Nanobody binder against the DUF2533 family protein of Paenibacillus thalictri

The surface covered by this binder was helical and mixed in character. Glutamates gave it negative charge, a few leucines and a tyrosine offered nonpolar patches, and glutamines, an arginine and a lysine filled in between. The target was a DUF2533 family protein from Paenibacillus thalictri, and the binder was a nanobody. Structures and binding changes alike were computed, by a model that scored predicted interfaces; nothing was measured.

Target sequence: MDVRQAITDHTKKMNQHLEQFVELDALREQAIEKAIASCKAGQPFTVDEINRYTQLINEHAKQGISPLRKFVSAQMVEEFASR
Starting nanobody: QVQLVESGGGLVQAGDSLRLSCAASGRTRIIAAMAWFRQAPGKEREFVAAINWKDGSTYYADSVRGRFTISKDNAKNTVNLRMNSLKSEDTAIYYCAATLVGFPSFYYDEDYYLYWGQGTQVTVSS

Co-folded model of the target and the binder:
């Protein structure tokens, strides 16, 4: 394998890692929006789905360079819903 | 977005073999692992087998170990489940699933699979 091919392969793996993060983060944001909407409507909500994605994001960051996310509490959802 | 479509289900007799396929389409390059789950009538959905997309390592529920083989075909973006020595207990709807995280400890838990097929029925008669 020549040096040019090795650099291309490394870049492809870094891009895949970031794409996986972006999708996980988008799903987490959708779960946050859903929880906030339920809270605003006075309906029951949970943070469990949000935090399953949070856990996946943080475990994903152990395999490459990508952002971490904080776990979300029900109080944080209520705070956002009141804004 | 990833879409998954199962095929290959049907009615067979105990002791027979059957091969299920799952075709992935869309943004398939983000898939880290794929798995099969199954749900028998009146039971909760349970893990059957998983395969890591990068290194090809395989994981099995104890109830199917030695009888079922999960494999992948990178060229077709498919995952297959070869089921040998089928028993009536294997009767279920079989679902294909995909996750974006390659940690084996997550492979057994359906809550960590982000994309799901609609399922294919396998019926094993005596």
């Amino acid at each position: 394998m020549d040096v040019r091919q090795a650099i291309t392969d490394h870049t492809k793996k870094m891009n895949q890692h970031l794409e996986q993060f972006v999708e996980l983060d988008a799903l987490r944001e959708q779960a946050i929006e859903k929880a906030i909407a339920s809270c605003k409507a006075g309906q029951p909500f949970t943070v469990d789905e949000i935090n399953r994605y949070t856990q996946l994001i943080n475990e994903h960051a152990k395999q490459g360079i990508s952002p971490l996310r904080k776990f979300v509490s029900a109080q944080m959802v209520e705070e956002f819903a009141s804004r | 977005q990833v879409q998954l479509v199962e095929s290959g289900g049907g009615l067979v007799q105990a002791g027979d073999s059957l091969r299920l396929s799952c075709a992935a389409s869309g943004r398939t390059r983000i898939i880290a692992a794929m798995a099969w789950f199954r749900q028998a009538p009146g039971k909760e959905r349970e893990f059957v087998a998983a395969i890591n997309w990068k290194d090809g390592s395989t994981y099995y529920a104890d109830s199917v170990r030695g009888r079922f083989t999960i494999s992948k075909d990178n060229a077709k973006n498919t995952v297959n489940l070869r089921m040998n020595s089928l028993k009536s207990e294997d009767t279920a709807i079989y679902y294909c699933a995909a996750t974006l995280v390659g940690f084996p400890s997550f492979y057994y838990d359906e809550d960590y699979y982000l994309y799901w097929g609609q399922g294919t029925q396998v019926t094993v008669s005596s």

Numbering ran sequentially along each chain as shown, not by an antibody scheme. In the starting model, the binder's CDR1 lay along the target's Q16, E19, Q20 and E23, with R27 and R29 forming salt bridges to glutamates. Its CDR3 reached L24 and L27 as well as the stretch from R52 to Q63. Each mutant below was built on the incumbent, meaning the best design up to that point.

The first mutant carried I30S, in CDR1. For this binder, association with the target was predicted to be clearly disfavored relative to the incumbent, so I30 stayed. The isoleucine had rested against the target's E19, Q20 and E23, while its backbone hydrogen-bonded to Q20. The model could not place S30 reliably, so its new contacts were unknown. A likely reason is that serine, small and polar, offered too little nonpolar surface to replace isoleucine.

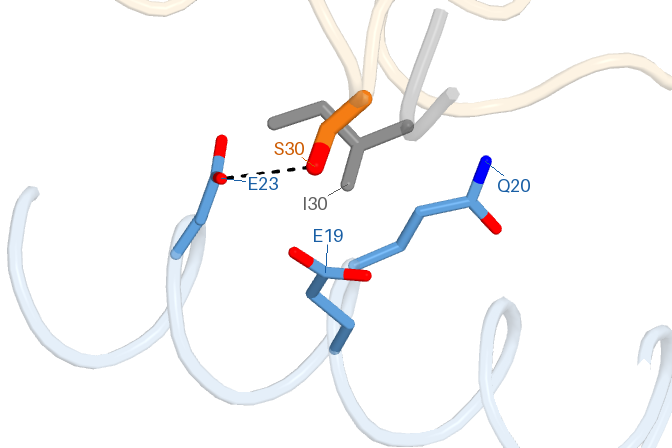
Close-up of I30S with the target's E19, Q20 and E23; the old side chain is gray, the new one orange and the target's residues blue. Each close-up shows one of several predicted models, with close polar atoms joined by dashes; the text follows the consensus of the predictions, so the two can differ.

The next mutant combined R29Y in CDR1 with F103D in CDR3. After both mutations, the binder was expected to show rough parity in affinity with the incumbent, which was kept. Y29 still packed against the target's E19 and kept the backbone hydrogen bond to Q16, but a hydrogen bond to E19 replaced the arginine's salt bridge. F103 had covered the target's E59, K62 and Q63; D103 instead sat near E59, a residue of like charge. Elsewhere, the binder's R27 gained a salt bridge with E19 and Y115 packed against E23. Gains and losses may have offset each other, but the pair was not separated.

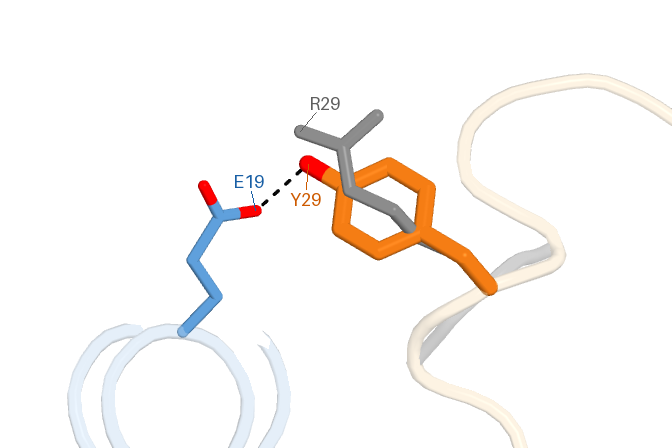
Close-up of R29Y with the target's E19.

F103N then tested a neutral polar residue at the same CDR3 position. Predicted engagement of the target by the F103N variant intensified clearly, and N103 was carried forward. The phenylalanine's packing on E59, K62 and Q63 gave way to a hydrogen bond with E59. The binder's R27 also packed against E19 and formed a salt bridge with it, and L114 reached L24. Asparagine probably suited this polar, charged spot better than a large aromatic ring did.

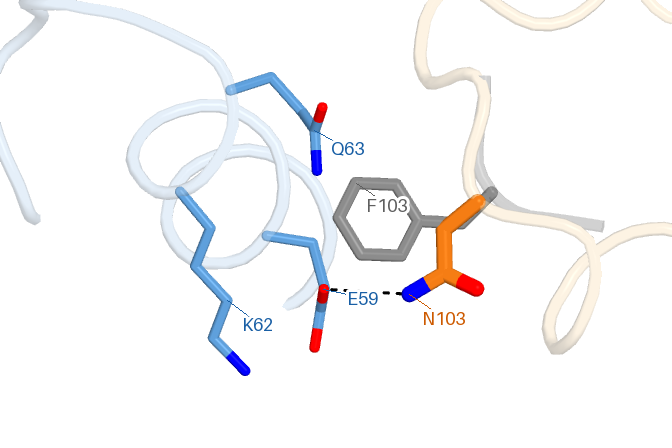
Close-up of F103N with the target's E59, K62 and Q63.

L114F followed, near the end of CDR3. Adding it to the binder was predicted to make binding clearly weaker, so L114 remained. The leucine had packed among the target's L24, L27 and Y53. F114 had no dependable placement in the model, which left its contacts unread. Both side chains are nonpolar, so the likelier problem was the larger size of phenylalanine.

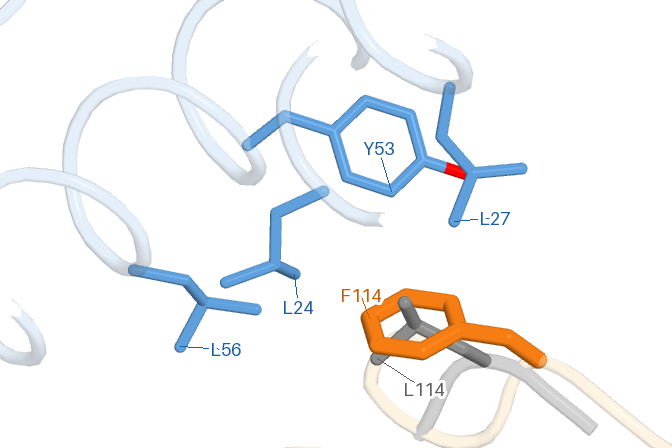
Close-up of L114F with the target's L24, L27, Y53 and L56.

The next mutant paired N103D with Y112F, both in CDR3. The model estimated that the two together diminished binding, by a clear margin, and neither was kept. D103 lost the hydrogen bond to the target's E59 and held no stable contact. F112 still packed against L56, but contacted Q55 where Y112 had contacted R52. Placing a negative charge near E59 is a plausible cause, though this mutant could not show which mutation was responsible.

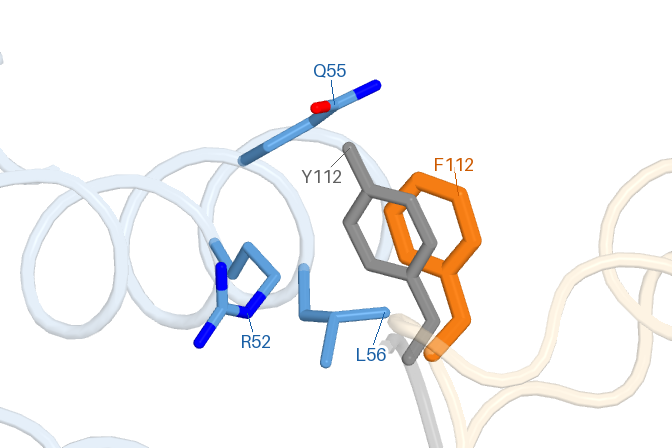
Close-up of Y112F with the target's R52, Q55 and L56.

L100T changed a CDR3 leucine that packed against the target's E23 and L24. For the binder carrying it, predicted association was strongly disfavored relative to the incumbent, and L100 stayed. The model gave no trustworthy position for T100. Threonine is smaller and partly polar, so it probably covered L24 less well.

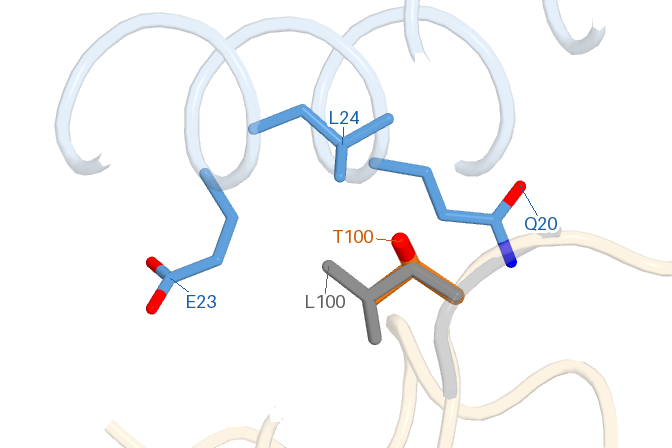
Close-up of L100T with the target's Q20, E23 and L24.

F106Y added a hydroxyl to another CDR3 aromatic. After this mutation, the binder was expected to show about the same affinity as the incumbent, which kept F106. The phenylalanine had packed on the target's Q55 and E59. Y106 kept both contacts, reached L56 and hydrogen-bonded to Q55. The contacts alone suggested an improvement, and they do not explain why none was predicted.

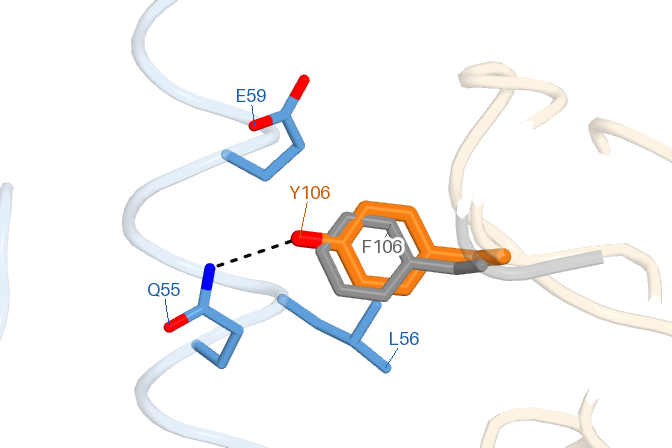
Close-up of F106Y with the target's Q55, L56 and E59.

I30P returned to CDR1. Predicted engagement by the I30P variant waned clearly, and I30 was retained. The isoleucine's packing on the target's E19, Q20 and E23, and its backbone hydrogen bond to Q20, were the contacts at stake. P30 could not be positioned with confidence. Proline is nonpolar but has a rigid ring and lacks the usual backbone N–H, so it may have fitted this backbone-bonded position poorly.

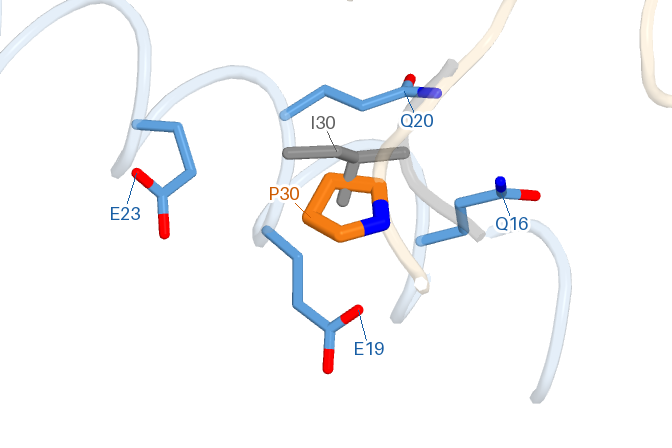
Close-up of I30P with the target's Q16, E19, Q20 and E23.

Y112L and L114H were then introduced together. Adding both to the binder was predicted to make binding much weaker, and the incumbent stood. Y112 had packed on the target's R52 and L56, and L114 on L24, L27 and Y53. Neither replacement had a reliable placement. Polar histidine was probably a poor match for the leucines around position 114, but the share of each mutation remained unknown.

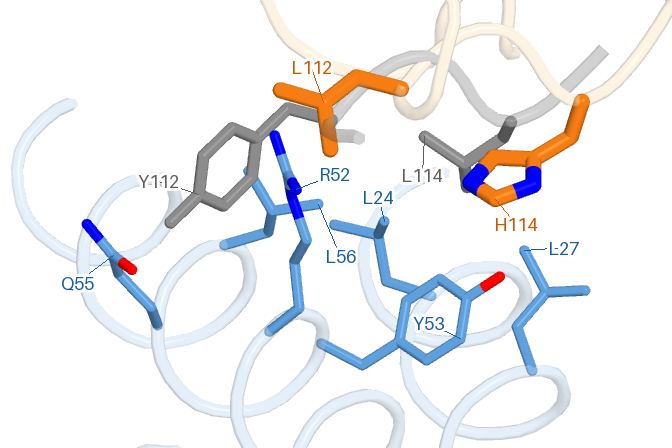
Close-up of L114H and Y112L with the target's L24, L27, R52, Y53, Q55 and L56.

Y112E put a negative charge at position 112. The model estimated that it diminished binding severely, so Y112 stayed. The tyrosine had packed against the target's R52 and L56, whereas E112 was left without a settled position. The nearby arginine might have welcomed a glutamate, but a charged side chain was probably a poor substitute for packing against L56.

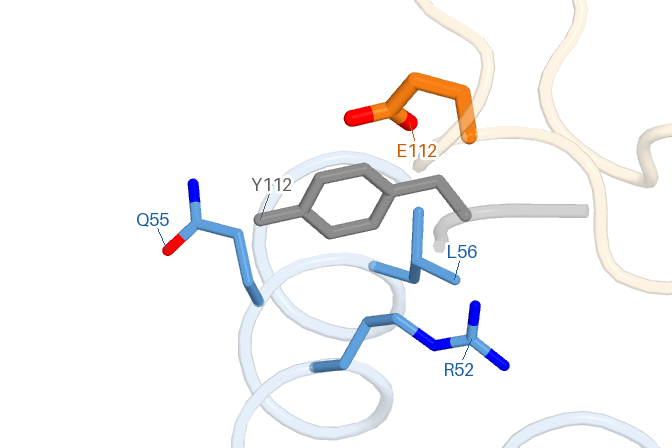
Close-up of Y112E with the target's R52, Q55 and L56.

I30R brought a positive charge to a part of CDR1 facing glutamates. For the binder carrying it, predicted association was nonetheless strongly disfavored relative to the incumbent, and I30 held its place. The isoleucine had packed on the target's E19, Q20 and E23 while its backbone bonded to Q20. No firm position emerged for R30. Opposite charge alone evidently did not make up for the loss of a compact nonpolar side chain in the model.

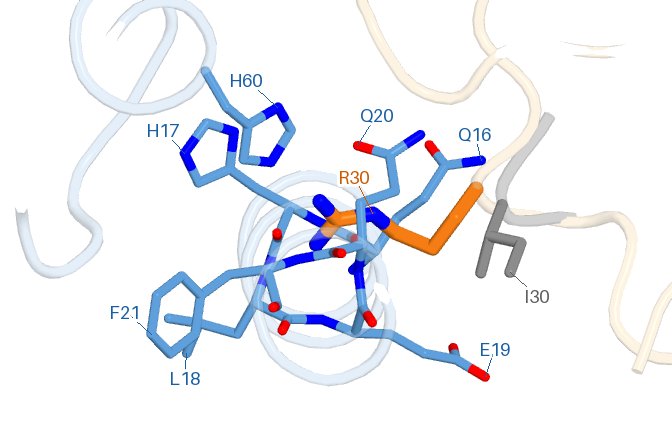
Close-up of I30R, laid onto the earlier design's pose, with the target's Q16, H17, L18, E19, Q20, F21 and H60.

F106I replaced the aromatic ring at position 106 with a smaller nonpolar side chain. After this mutation, the binder was expected to show a clear gain in affinity over the incumbent, and I106 was carried forward. F106 had packed on the target's Q55 and E59, while I106 made only light contact with L56 and E59. The binder's G102 gained a backbone hydrogen bond to Q63. The side chain's own contacts do not account for the gain; the smaller residue may have let the loop settle better.

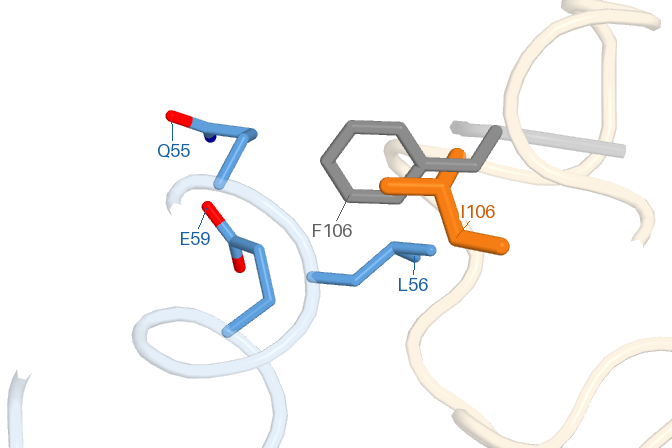
Close-up of F106I with the target's Q55, L56 and E59.

A32N in CDR1 was combined with N103D in CDR3. Predicted engagement by this double mutant waned sharply, and the incumbent was unchanged. Position 32 touched the target's Q20 only lightly, before and after. At position 103, the hydrogen bond to E59 disappeared and the aspartate sat near that like-charged residue. Repulsion there is a reasonable explanation, but A32N was not tested alone.

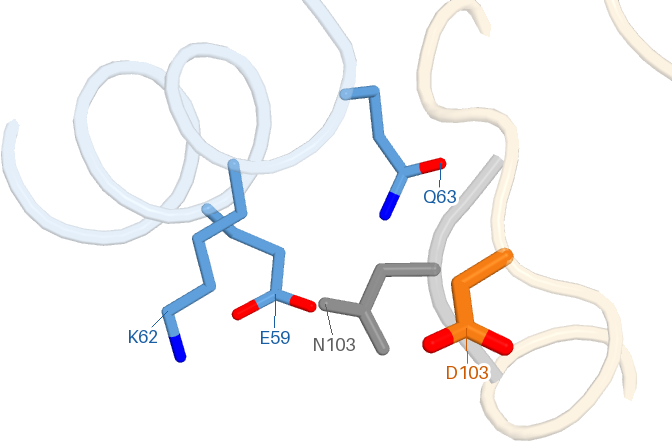
Close-up of N103D with the target's E59, K62 and Q63.

D111L and Y112F changed two neighbors in CDR3. Adding both to the binder was predicted to make binding clearly tighter, and both were carried forward. L111 packed on the target's R52 as D111 had, and F112 kept the tyrosine's packing on R52, Q55 and L56. The binder's L114 lost its contact with L24. The contact list explains little; more nonpolar surface beside L56 may have helped, without showing which mutation mattered.

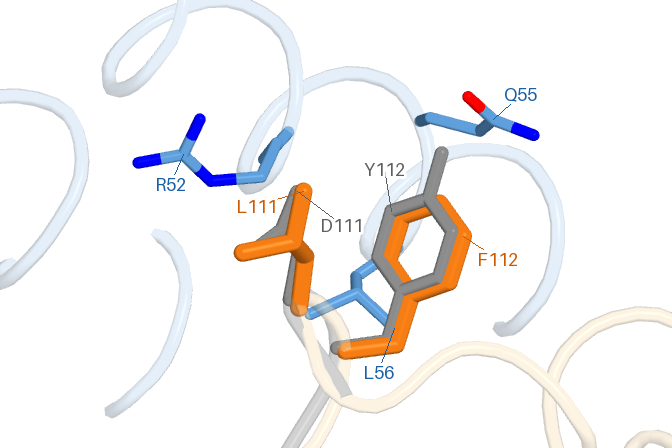
Close-up of Y112F and D111L with the target's R52, Q55 and L56.

K54N in CDR2 was joined by F112L in CDR3. The model estimated that the pair boosted binding clearly, and both became part of the incumbent. K54 had no stable target contact, whereas N54 hydrogen-bonded to Q16. L112 preserved the phenylalanine's packing on R52, Q55 and L56, although I106 lost its contact with L56. The new polar contact may have contributed, but the two mutations were not separated.

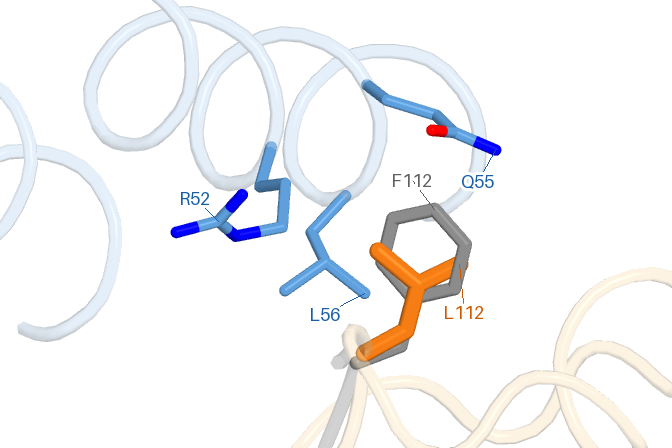
Close-up of F112L with the target's R52, Q55 and L56.

The last mutant carried L114Y and Y115N. For this binder, predicted association was strongly disfavored relative to the incumbent, so neither was kept. L114 had packed on the target's L27 and Y53, while Y114 touched only L27, and lightly. Y115's slight contact with E23 vanished, and L100 lost its packing on Q20. Tyrosine's larger, partly polar side chain probably suited position 114 poorly, though Y115N may have contributed.

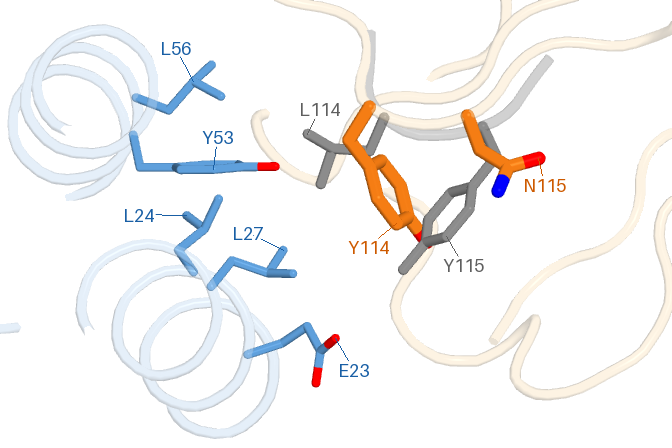
Close-up of L114Y and Y115N with the target's E23, L24, L27, Y53 and L56.

The best design overall was therefore the mutant that added K54N and F112L. It differed from the start by K54N, F103N, F106I, D111L and Y112L, and its predicted binding was far stronger.

Final nanobody: QVQLVESGGGLVQAGDSLRLSCAASGRTRIIAAMAWFRQAPGKEREFVAAINWNDGSTYYADSVRGRFTISKDNAKNTVNLRMNSLKSEDTAIYYCAATLVGNPSIYYDELLYLYWGQGTQVTVSS

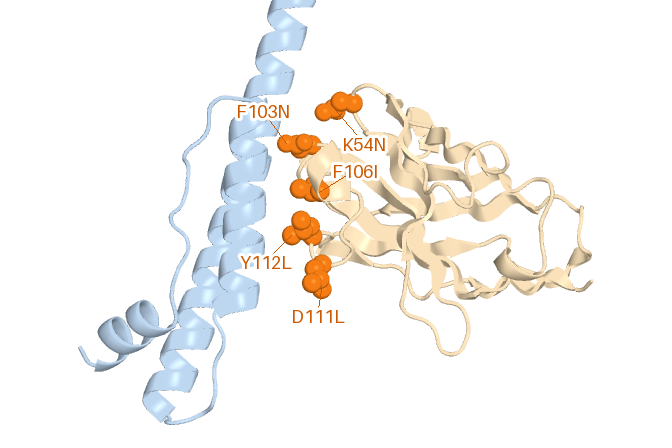
The whole final complex, with the target pale blue, the binder pale orange and the side chains that differ from the start shown as orange spheres.

The predictions favored a binder that met this target's two kinds of surface with different chemistry. Compact nonpolar side chains served the patches around L24, L27, Y53 and L56: leucine at 100 and 114, and leucine at 112, where phenylalanine was also accepted in a favorable pair. Isoleucine was best among the residues tried at 30, with serine, proline and arginine all disfavored, and it also did better than either aromatic at 106. Toward the glutamates, R27 and R29 supplied salt bridges in the final model, though R29Y was tolerated alongside F103D. Asparagine at 103 suited E59, and asparagine at 54 may have helped by reaching Q16. The clearest things to avoid were threonine at 100, glutamate at 112 and phenylalanine at 114. Histidine and tyrosine at 114 also looked unpromising, as did replacing N103 with aspartate, but those were tested only in combinations.